Fitting a helical minibinder to a DUF1795 domain

The chemical problem at this site is how to cover a broad, methionine-rich surface while accommodating the polar groups set in and around it. Hydrophobic side chains from the target's strands and an adjoining helix offer packing, but glutamines, glutamates and an arginine are costly to shield from water without a partner. The target is a DUF1795 domain-containing protein from Rhodobacterales, and the binder has 64 residues. All structures and binding effects here come from computation, with none measured.

Target sequence: MKRIALVLTLLMGVPAMADTPLPPACDLLEGIDIAATLGAGTTYVPGMTIENSAVRMSLCSADTPDLSRRMTLMARENLAANVPDAATLRAQMIAELKETIGSAVVIEDVSIGDGGIWVSEIGQLTVWHRGGRVMLIFSPTPMQDRAAAEAAAQAVLAAYP

Starting binder: MTEEEREEVEKKLDELLDDDDDENIFQAIQVIIAEIMPDLPFQEFWKESAKLYKKVKKKKKKKK

Predicted complex (target, then binder):
Amino acid sequence: MKRIALVLTLLMGVPAMADTPLPPACDLLEGIDIAATLGAGTTYVPGMTIENSAVRMSLCSADTPDLSRRMTLMARENLAANVPDAATLRAQMIAELKETIGSAVVIEDVSIGDGGIWVSEIGQLTVWHRGGRVMLIFSPTPMQDRAAAEAAAQAVLAAYP
Amino acid sequence: MTEEEREEVEKKLDELLDDDDDENIFQAIQVIIAEIMPDLPFQEFWKESAKLYKKVKKKKKKKK
């Protein structure tokens, strides 16, 4: 006679595998050694940190001493049970930019993470990660330095899958 | 957005208008909104940021 009924209770004890909470933005920038891209003497200036039942968000600016080069990161994690996918969020942001800034705004798709966009008028790279749950916004100084923003985004996503 | 939140945002935007640095204005606005209204859904957060960015850029152009 098999004792199958007792065996399966241990399988229900497997902990739910939650994604690792997103580190603060300064830890993200320091962890990828953004100073190697920006230059010697780069410092990390933390901004706001917000955490409540709906969102975990943090801001950091990595600055060279003369402020001629900078990488600002806003990291936002949506803590809701259900989150739209990245393609939906990207389409919504594109629509809002065209409606509010103007239909002629240049928006370029970026194949990083679960998708992203570069918007040269505001000098920002937005990347979604973990579906639509994580949104990373990289703002370089000078504003035209898309390559630095993309390199930073790829490095962060490689270090924090 | 409540009227109190709107008034607080406008106050911080006035400080931004006095700043001569025109770089990263959109990011500065996003920080203001995130600080005052951290629970905004993503679409509304982006929409308000872009709307206020257009407003600030228009006002800075008139001052200069």
């Amino acid at each position: 006679m098999k004792r199958i009924a007792l065996v399966l209770t241990l399988l229900m004890g497997v902990p739910a595998m939650a994604d690792t909470p997103l580190p603060p933005a300064c830890d993200l920038l320091e962890g990828i050694d953004i100073a190697a891209t920006l230059g010697a003497g780069t410092t990390y200036v933390p901004g706001m940190t917000i955490e409540n039942s709906a969102v975990r968000m943090s801001l950091c600016s990595a600055d060279t001493p003369d402020l001629s080069r900078r990488m600002t990161l806003m990291a936002r994690e949506n803590l809701a049970a259900n989150v739209p996918d990245a393609a939906t969020l990207r389409a919504q942001m594109i629509a809002e930019l065209k409606e509010t800034i103007g239909s002629a705004v240049v928006i370029e798709d970026v194949s990083i993470g679960d998708g992203g966009i570069w918007v040269s008028e505001i000098g920002q790279l937005t990347v979604w990660h973990r579906g639509g749950r994580v949104m990373l916004i990289f703002s370089p100084t000078p504003m035209q330095d898309r390559a630095a923003a993309e390199a930073a985004a790829q490095a962060v996503l490689a270090a924090y899958p | 957005m409540t009227e109190e939140e709107r008034e607080e945002v406008e106050k911080k935007l006035d400080e931004l208008l006095d700043d001569d640095d025109d770089e990263n204005i959109f990011q500065a606005i996003q920080v203001i909104i995130a600080e005052i209204m951290p629970d905004l859904p993503f679409q509304e957060f982006w929409k308000e940021s872009a709307k206020l960015y257009k407003k600030v850029k228009k006002k800075k152009k008139k001052k200069k």

In the starting model, the binder's second helix lies against the target's strands, including M48, M57, L59 and Q124. Its third helix runs along the target helix bearing M93, E96 and T100, and its first makes no steady contact. Each round mutates the parent sequence, meaning the best binder so far, and is judged against it.

In round 1, A to V at position 34 together with D to L at position 39 is expected to weaken binding greatly. The parent's A34 rests on target M48 and M57, and its D39 hydrogen bonds to target N52. The variant has no reliable bound model. Valine's branching suits helices poorly and leucine cannot make that hydrogen bond, but either mutation could be responsible.

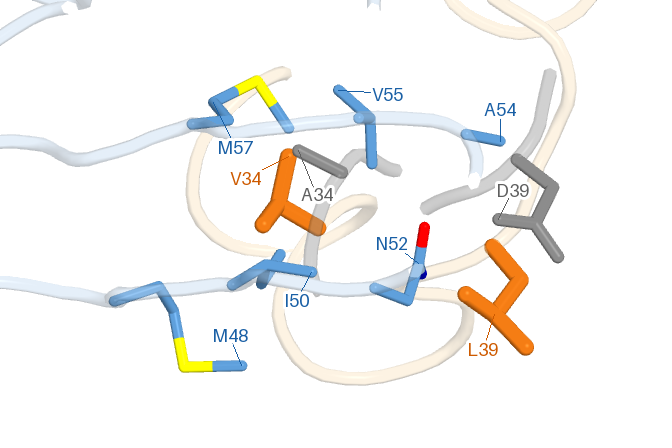
A to V at position 34 and D to L at position 39 near target M48, N52 and M57, with old side chains gray, new ones orange and target residues blue. Here and below, any dashes link polar atoms that lie close in one sampled model; a bond that most other predictions lack is treated as absent in the text.

Engineered into the parent sequence in round 2, E to D at position 10 and W to F at position 46 tighten predicted binding. Position 10 stays off the interface. On the third helix, F46 keeps tryptophan's contacts with target M93 and E96 and exchanges L97 for W128 and M135, while binder Y53 gains a hydrogen bond to target E121. The smaller ring may seat better, though it is not tested alone. Both mutations are carried forward.

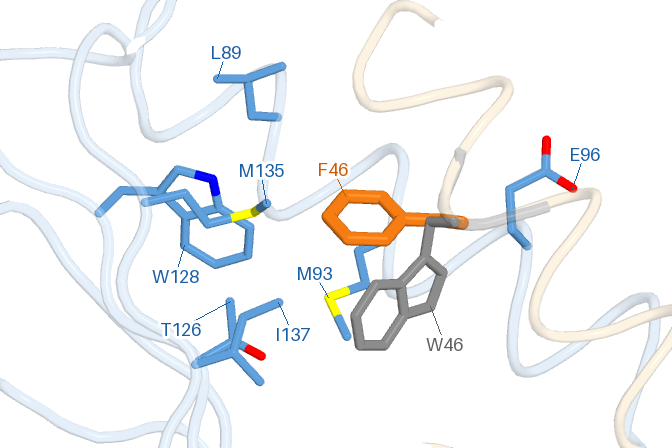
W to F at position 46, with target M93, E96, W128 and M135.

If F to D at position 26 goes ahead in round 3, the parent sequence is predicted to remain by far the better binder. F26, on the second helix, packs against target L97 and I122, and with aspartate no convincing complex emerges. The likely cost is twofold: the ring's packing disappears, and a charge arrives among hydrocarbons that cannot solvate it.

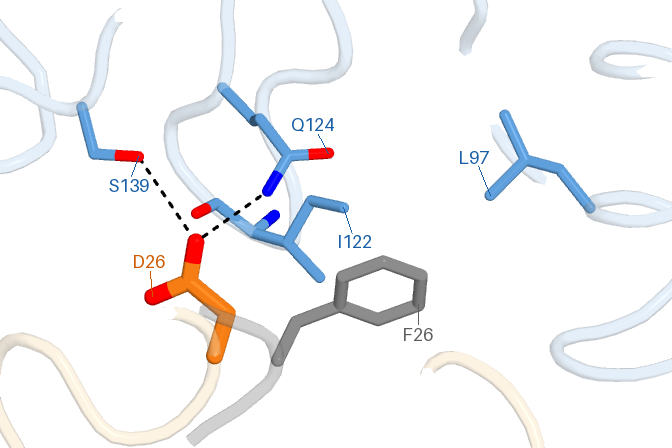
F to D at position 26, with target L97, I122 and Q124.

Round 4, Q to M at position 30, is expected to weaken binding. Binder Q30 hydrogen bonds to target Q124, whereas methionine packs against target M74 instead. The backbone hydrogen bond from binder L40 to target R76 also goes. I infer that extra hydrophobic contact does not pay for depriving Q124 of this partner.

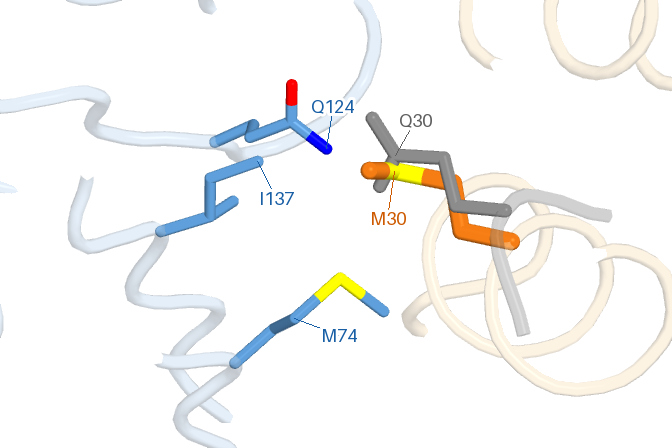
Q to M at position 30, with target M74, Q124 and I137.

In round 5, introducing E to N at position 35 and Y to L at position 53 sharply loosens predicted binding. Binder E35 only grazes target M48 and I50, but Y53 packs against target I101, E121 and I122 and hydrogen bonds to E121. The variant cannot be placed with confidence. Losing both ring and hydroxyl makes position 53 the stronger suspect, although the mutations are not separated.

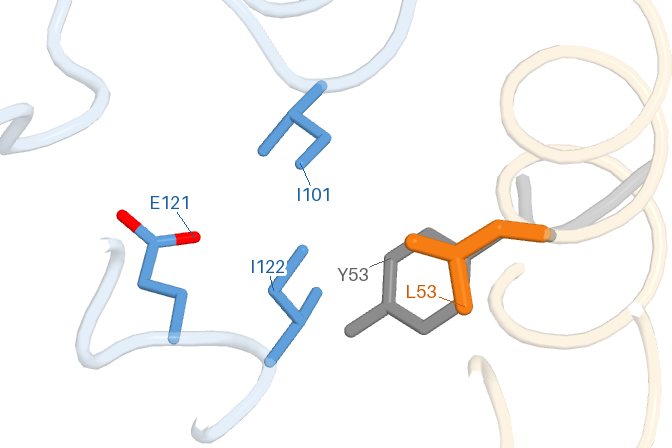
Y to L at position 53, with target I101, E121 and I122.

With N to K at position 24 and K to E at position 47 in round 6, the variant is predicted to fall far behind the parent sequence. N24, in the loop before the second helix, hydrogen bonds to the backbone of target I122 and touches M143, while binder K47 lies against target E96. Again no dependable complex is obtained. A long lysine may fit the loop site badly, and glutamate beside E96 could be repelled.

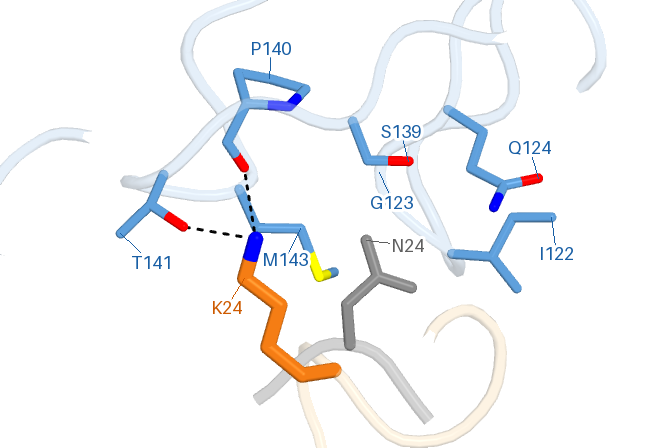
N to K at position 24, with target I122, G123 and M143.

In round 7, V to A at position 31 plus A to S at position 50 is expected to leave binding about as it is. Alanine retains only glancing contact with target M48 and L59, where valine packs, and serine meets target T100 much as A50 does. The hydrogen bond from binder Y53 to target E121 is also lost. These interactions seem individually modest, and the parent stays.

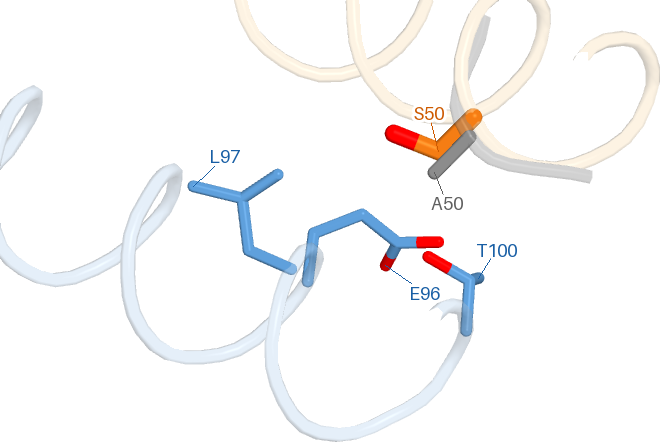
A to S at position 50, with target E96, L97 and T100.

Built into the parent sequence in round 8, A to M at position 34 and P to D at position 41 loosen modelled binding. Methionine extends alanine's contacts to target I50 and M74, although binder F45 loses target M135. Loop position 41 only brushes target R76 with either residue. Broader contact evidently guarantees nothing. Ordering a flexible methionine or giving up proline's rigidity could explain the loss.

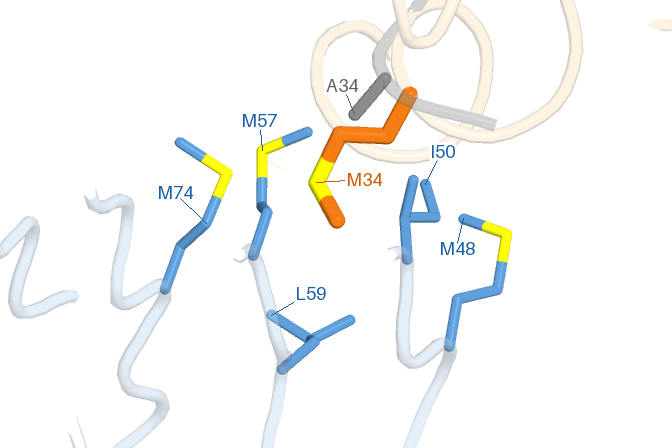
A to M at position 34, with target M48, I50, M57 and M74.

If round 9 installs L to Q at position 40 and F to Y at position 46, the parent sequence should remain the better binder, by prediction. Position 40 keeps its hydrogen bond to target R76, which uses the backbone. Y46 retains target M93 but loses E96, W128 and M135, and a salt bridge from binder K57 to target E121 disappears. The hydroxyl may be unwelcome in this largely nonpolar recess, though losing leucine could also matter.

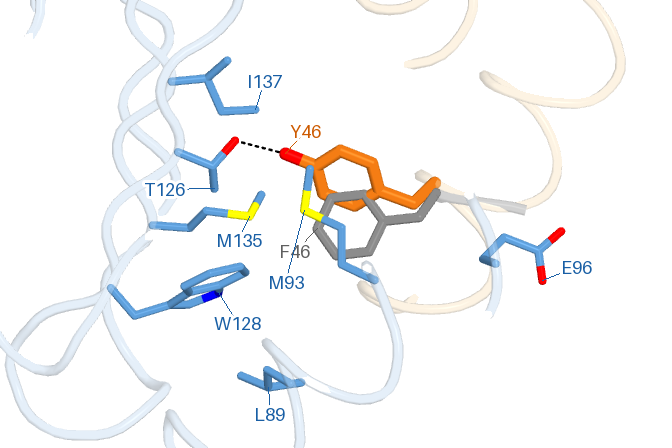
F to Y at position 46, with target M93, E96, W128 and M135.

Round 10, Q to R at position 43, is expected to improve binding. On the third helix, glutamine packs against target Q92. Arginine keeps that contact and reaches target E96 to form a salt bridge, while binder K51 gains contact with target T100. A long cationic side chain plausibly suits this acidic spot, and R43 joins the parent sequence.

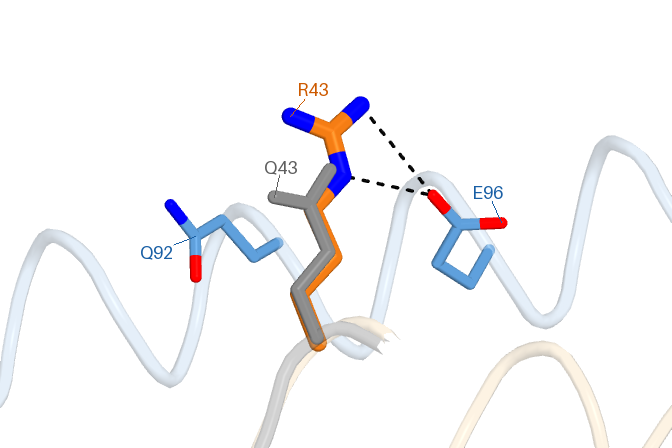
Q to R at position 43, with target Q92 and E96.

Engineered in alone in round 11, K to E at position 47 greatly loosens predicted binding. The glutamate still lies against target E96, but now brings like charges together, and contacts shift as far away as binder N24 and F26. Repulsion is the natural reading. This mutation could therefore account for round 6 without any contribution from position 24.

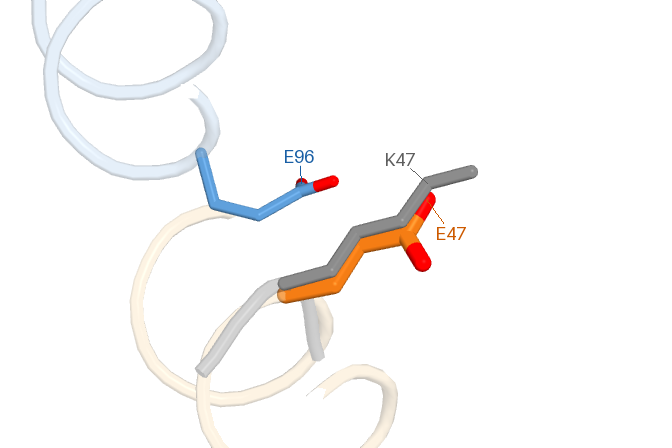
K to E at position 47, with target E96.

With Q to L at position 27 and A to L at position 34 in round 12, the variant is predicted to outperform the parent sequence. L27 keeps target T72 but gives up S139, and L34 keeps target M57 but gives up M48. Elsewhere, binder F42 gains target M93 and I137, while binder D39 loses its bond to target N52. The local contacts do not explain the gain. Leucine favors helices and may help the binder settle differently, but neither mutation can claim the credit. Both are kept.

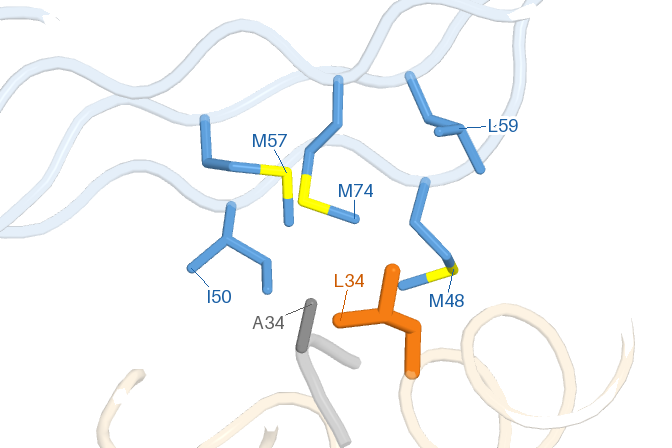
A to L at position 34, with target M48, I50 and M57.

In round 13, E to D at position 23 with K to A at position 54 is expected to make little difference to binding. Either acid only skims target M143, and position 54 is marginal to target T100 before and after. Shortening such peripheral side chains apparently costs little, and the parent is unchanged.

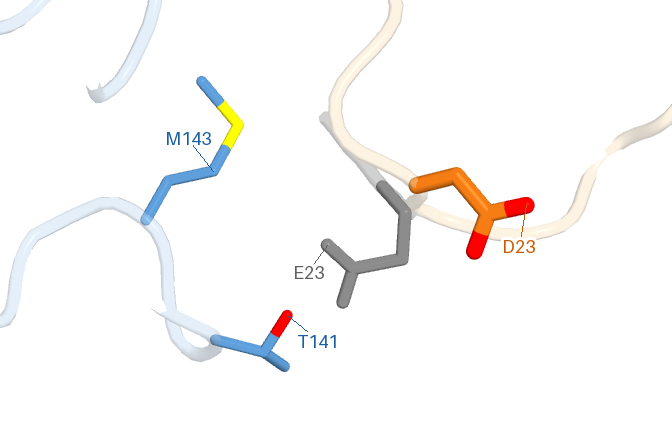
E to D at position 23, with target T141 and M143.

Introduced in round 14, F to L at position 42 and K to R at position 51 roughly preserve predicted binding. L42 holds target R76 and M135 but lets go of M93 and I137, and R51 draws back from target T100. New contacts, including binder L34 with target I50, may compensate. Position 42 seems not to require an aromatic ring, but neither mutation is adopted.

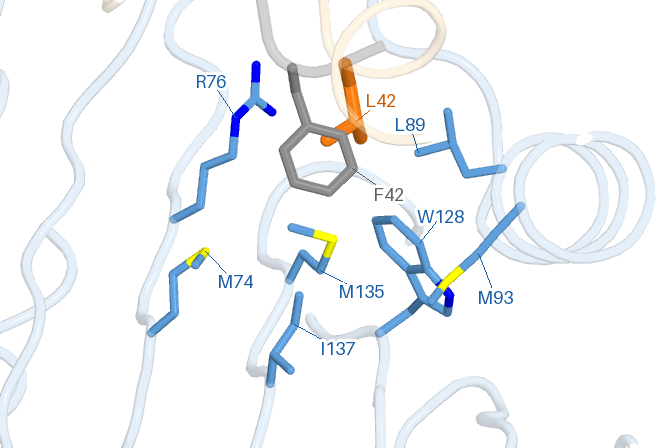
F to L at position 42, with target R76, M93, M135 and I137.

If F to P goes ahead at both positions 45 and 46 in round 15, the parent sequence is predicted to be much the better binder. F45 covers target M74, and F46 meets target M93, E96 and L97. No credible bound arrangement is found for the variant. Proline cannot donate a backbone hydrogen bond, so the pair probably disrupts the third helix as well as removing its rings.

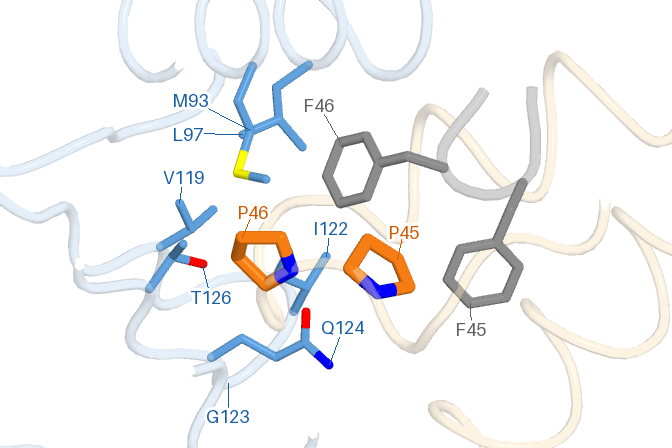
F to P at positions 45 and 46, laid onto the earlier design's pose, with target M93, L97 and I122.

Round 16, L to A at position 27 with V to L at position 31, is expected to weaken binding severely. A27 loses target T72 and only grazes S139, while L31 packs against target L59, which valine now scarcely reaches. Hydrogen bonds from binder N24 to target I122 and from binder Y53 to target E121 are lost. Moving bulk one turn along the second helix may unseat it, through the gap, crowding or both.

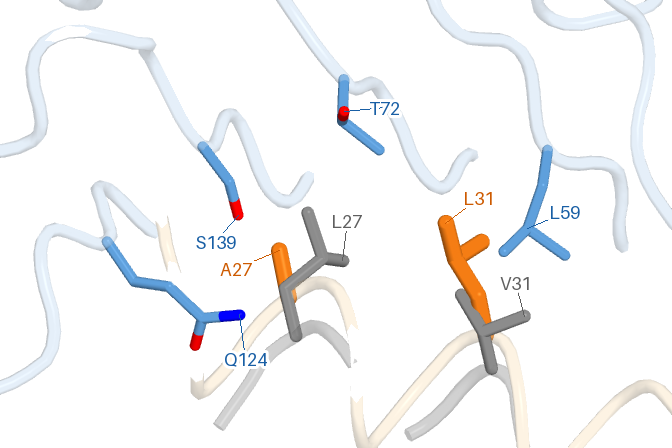
L to A at position 27 and V to L at position 31, with target L59, T72 and S139.

Placed in the parent sequence in round 17, F to Y at position 42 and A to L at position 50 leave modelled binding essentially unchanged. Y42 keeps the same neighbors, target R76, M93, M135 and I137. L50 reaches beyond target T100 to E96, L97 and I101, while binder K51 loses T100. Both mutations may be neutral, or a cost of the hydroxyl may offset better packing. The parent stays.

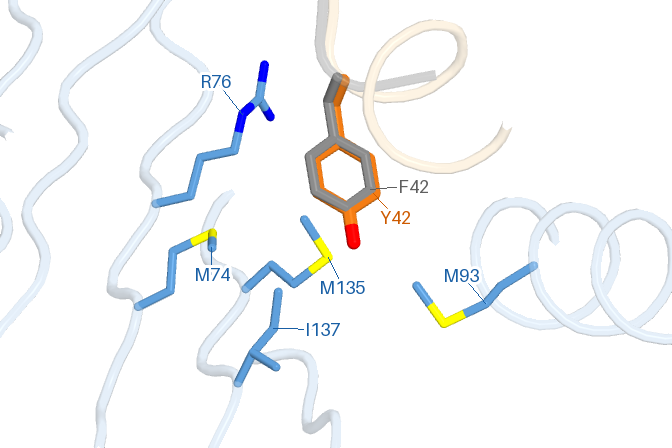
F to Y at position 42, with target R76, M93, M135 and I137.

If round 18 combines L to V at position 17, N to G at position 24 and A to L at position 50, the variant is predicted to surpass the parent sequence. Position 17 remains off the interface. G24 forfeits asparagine's hydrogen bonds to the backbone of target I122 and G123, but binder E23 now packs on target M143 and bonds to its backbone. L50 again spreads across target E96, L97, T100 and I101. A more flexible loop and fuller packing may both help, though round 17 prevents crediting leucine alone. All three mutations are retained.

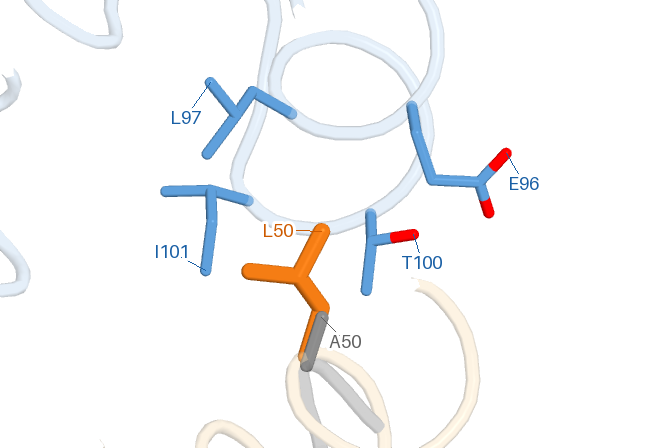
A to L at position 50, with target E96, L97, T100 and I101.

This variant is the best overall, with a confidently modelled interface and far better predicted binding than the start. It carries D10, V17, G24, L27, L34, R43, F46 and L50.

Final binder: MTEEEREEVDKKLDELVDDDDDEGIFLAIQVIILEIMPDLPFREFFKESLKLYKKVKKKKKKKK

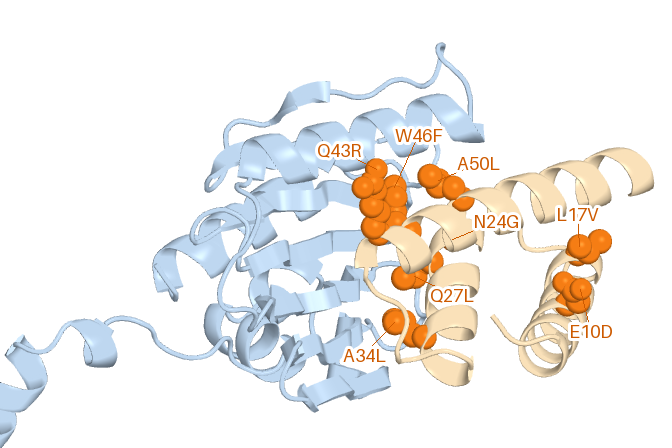
The whole final complex, with the target pale blue, the binder pale orange and side chains that differ from the start as orange spheres.

For this target, the predictions favor two intact helices with a largely hydrophobic face. On the second helix, they favor F26 against target I122 and a hydrogen bonding Q30 at target Q124. Leucines at 27 and 34, over target T72 and M57, are supported as a pair. On the third, F45 covers target M74, F46 meets target M93 and L97, and L50 lies against target T100 and I101. Position 42 accepts several large side chains, and Y53 offers both a ring and a partner for target E121.

Near target E96, the predictions favor positive charge from binder K47 and R43, although the R43 salt bridge is absent from the final model. They argue most directly against an acid at 26 or 47 and methionine at 30. From paired mutations, they also caution against prolines at 45 and 46, tyrosine at 46, leucine at 53 and shifting bulk from 27 to 31.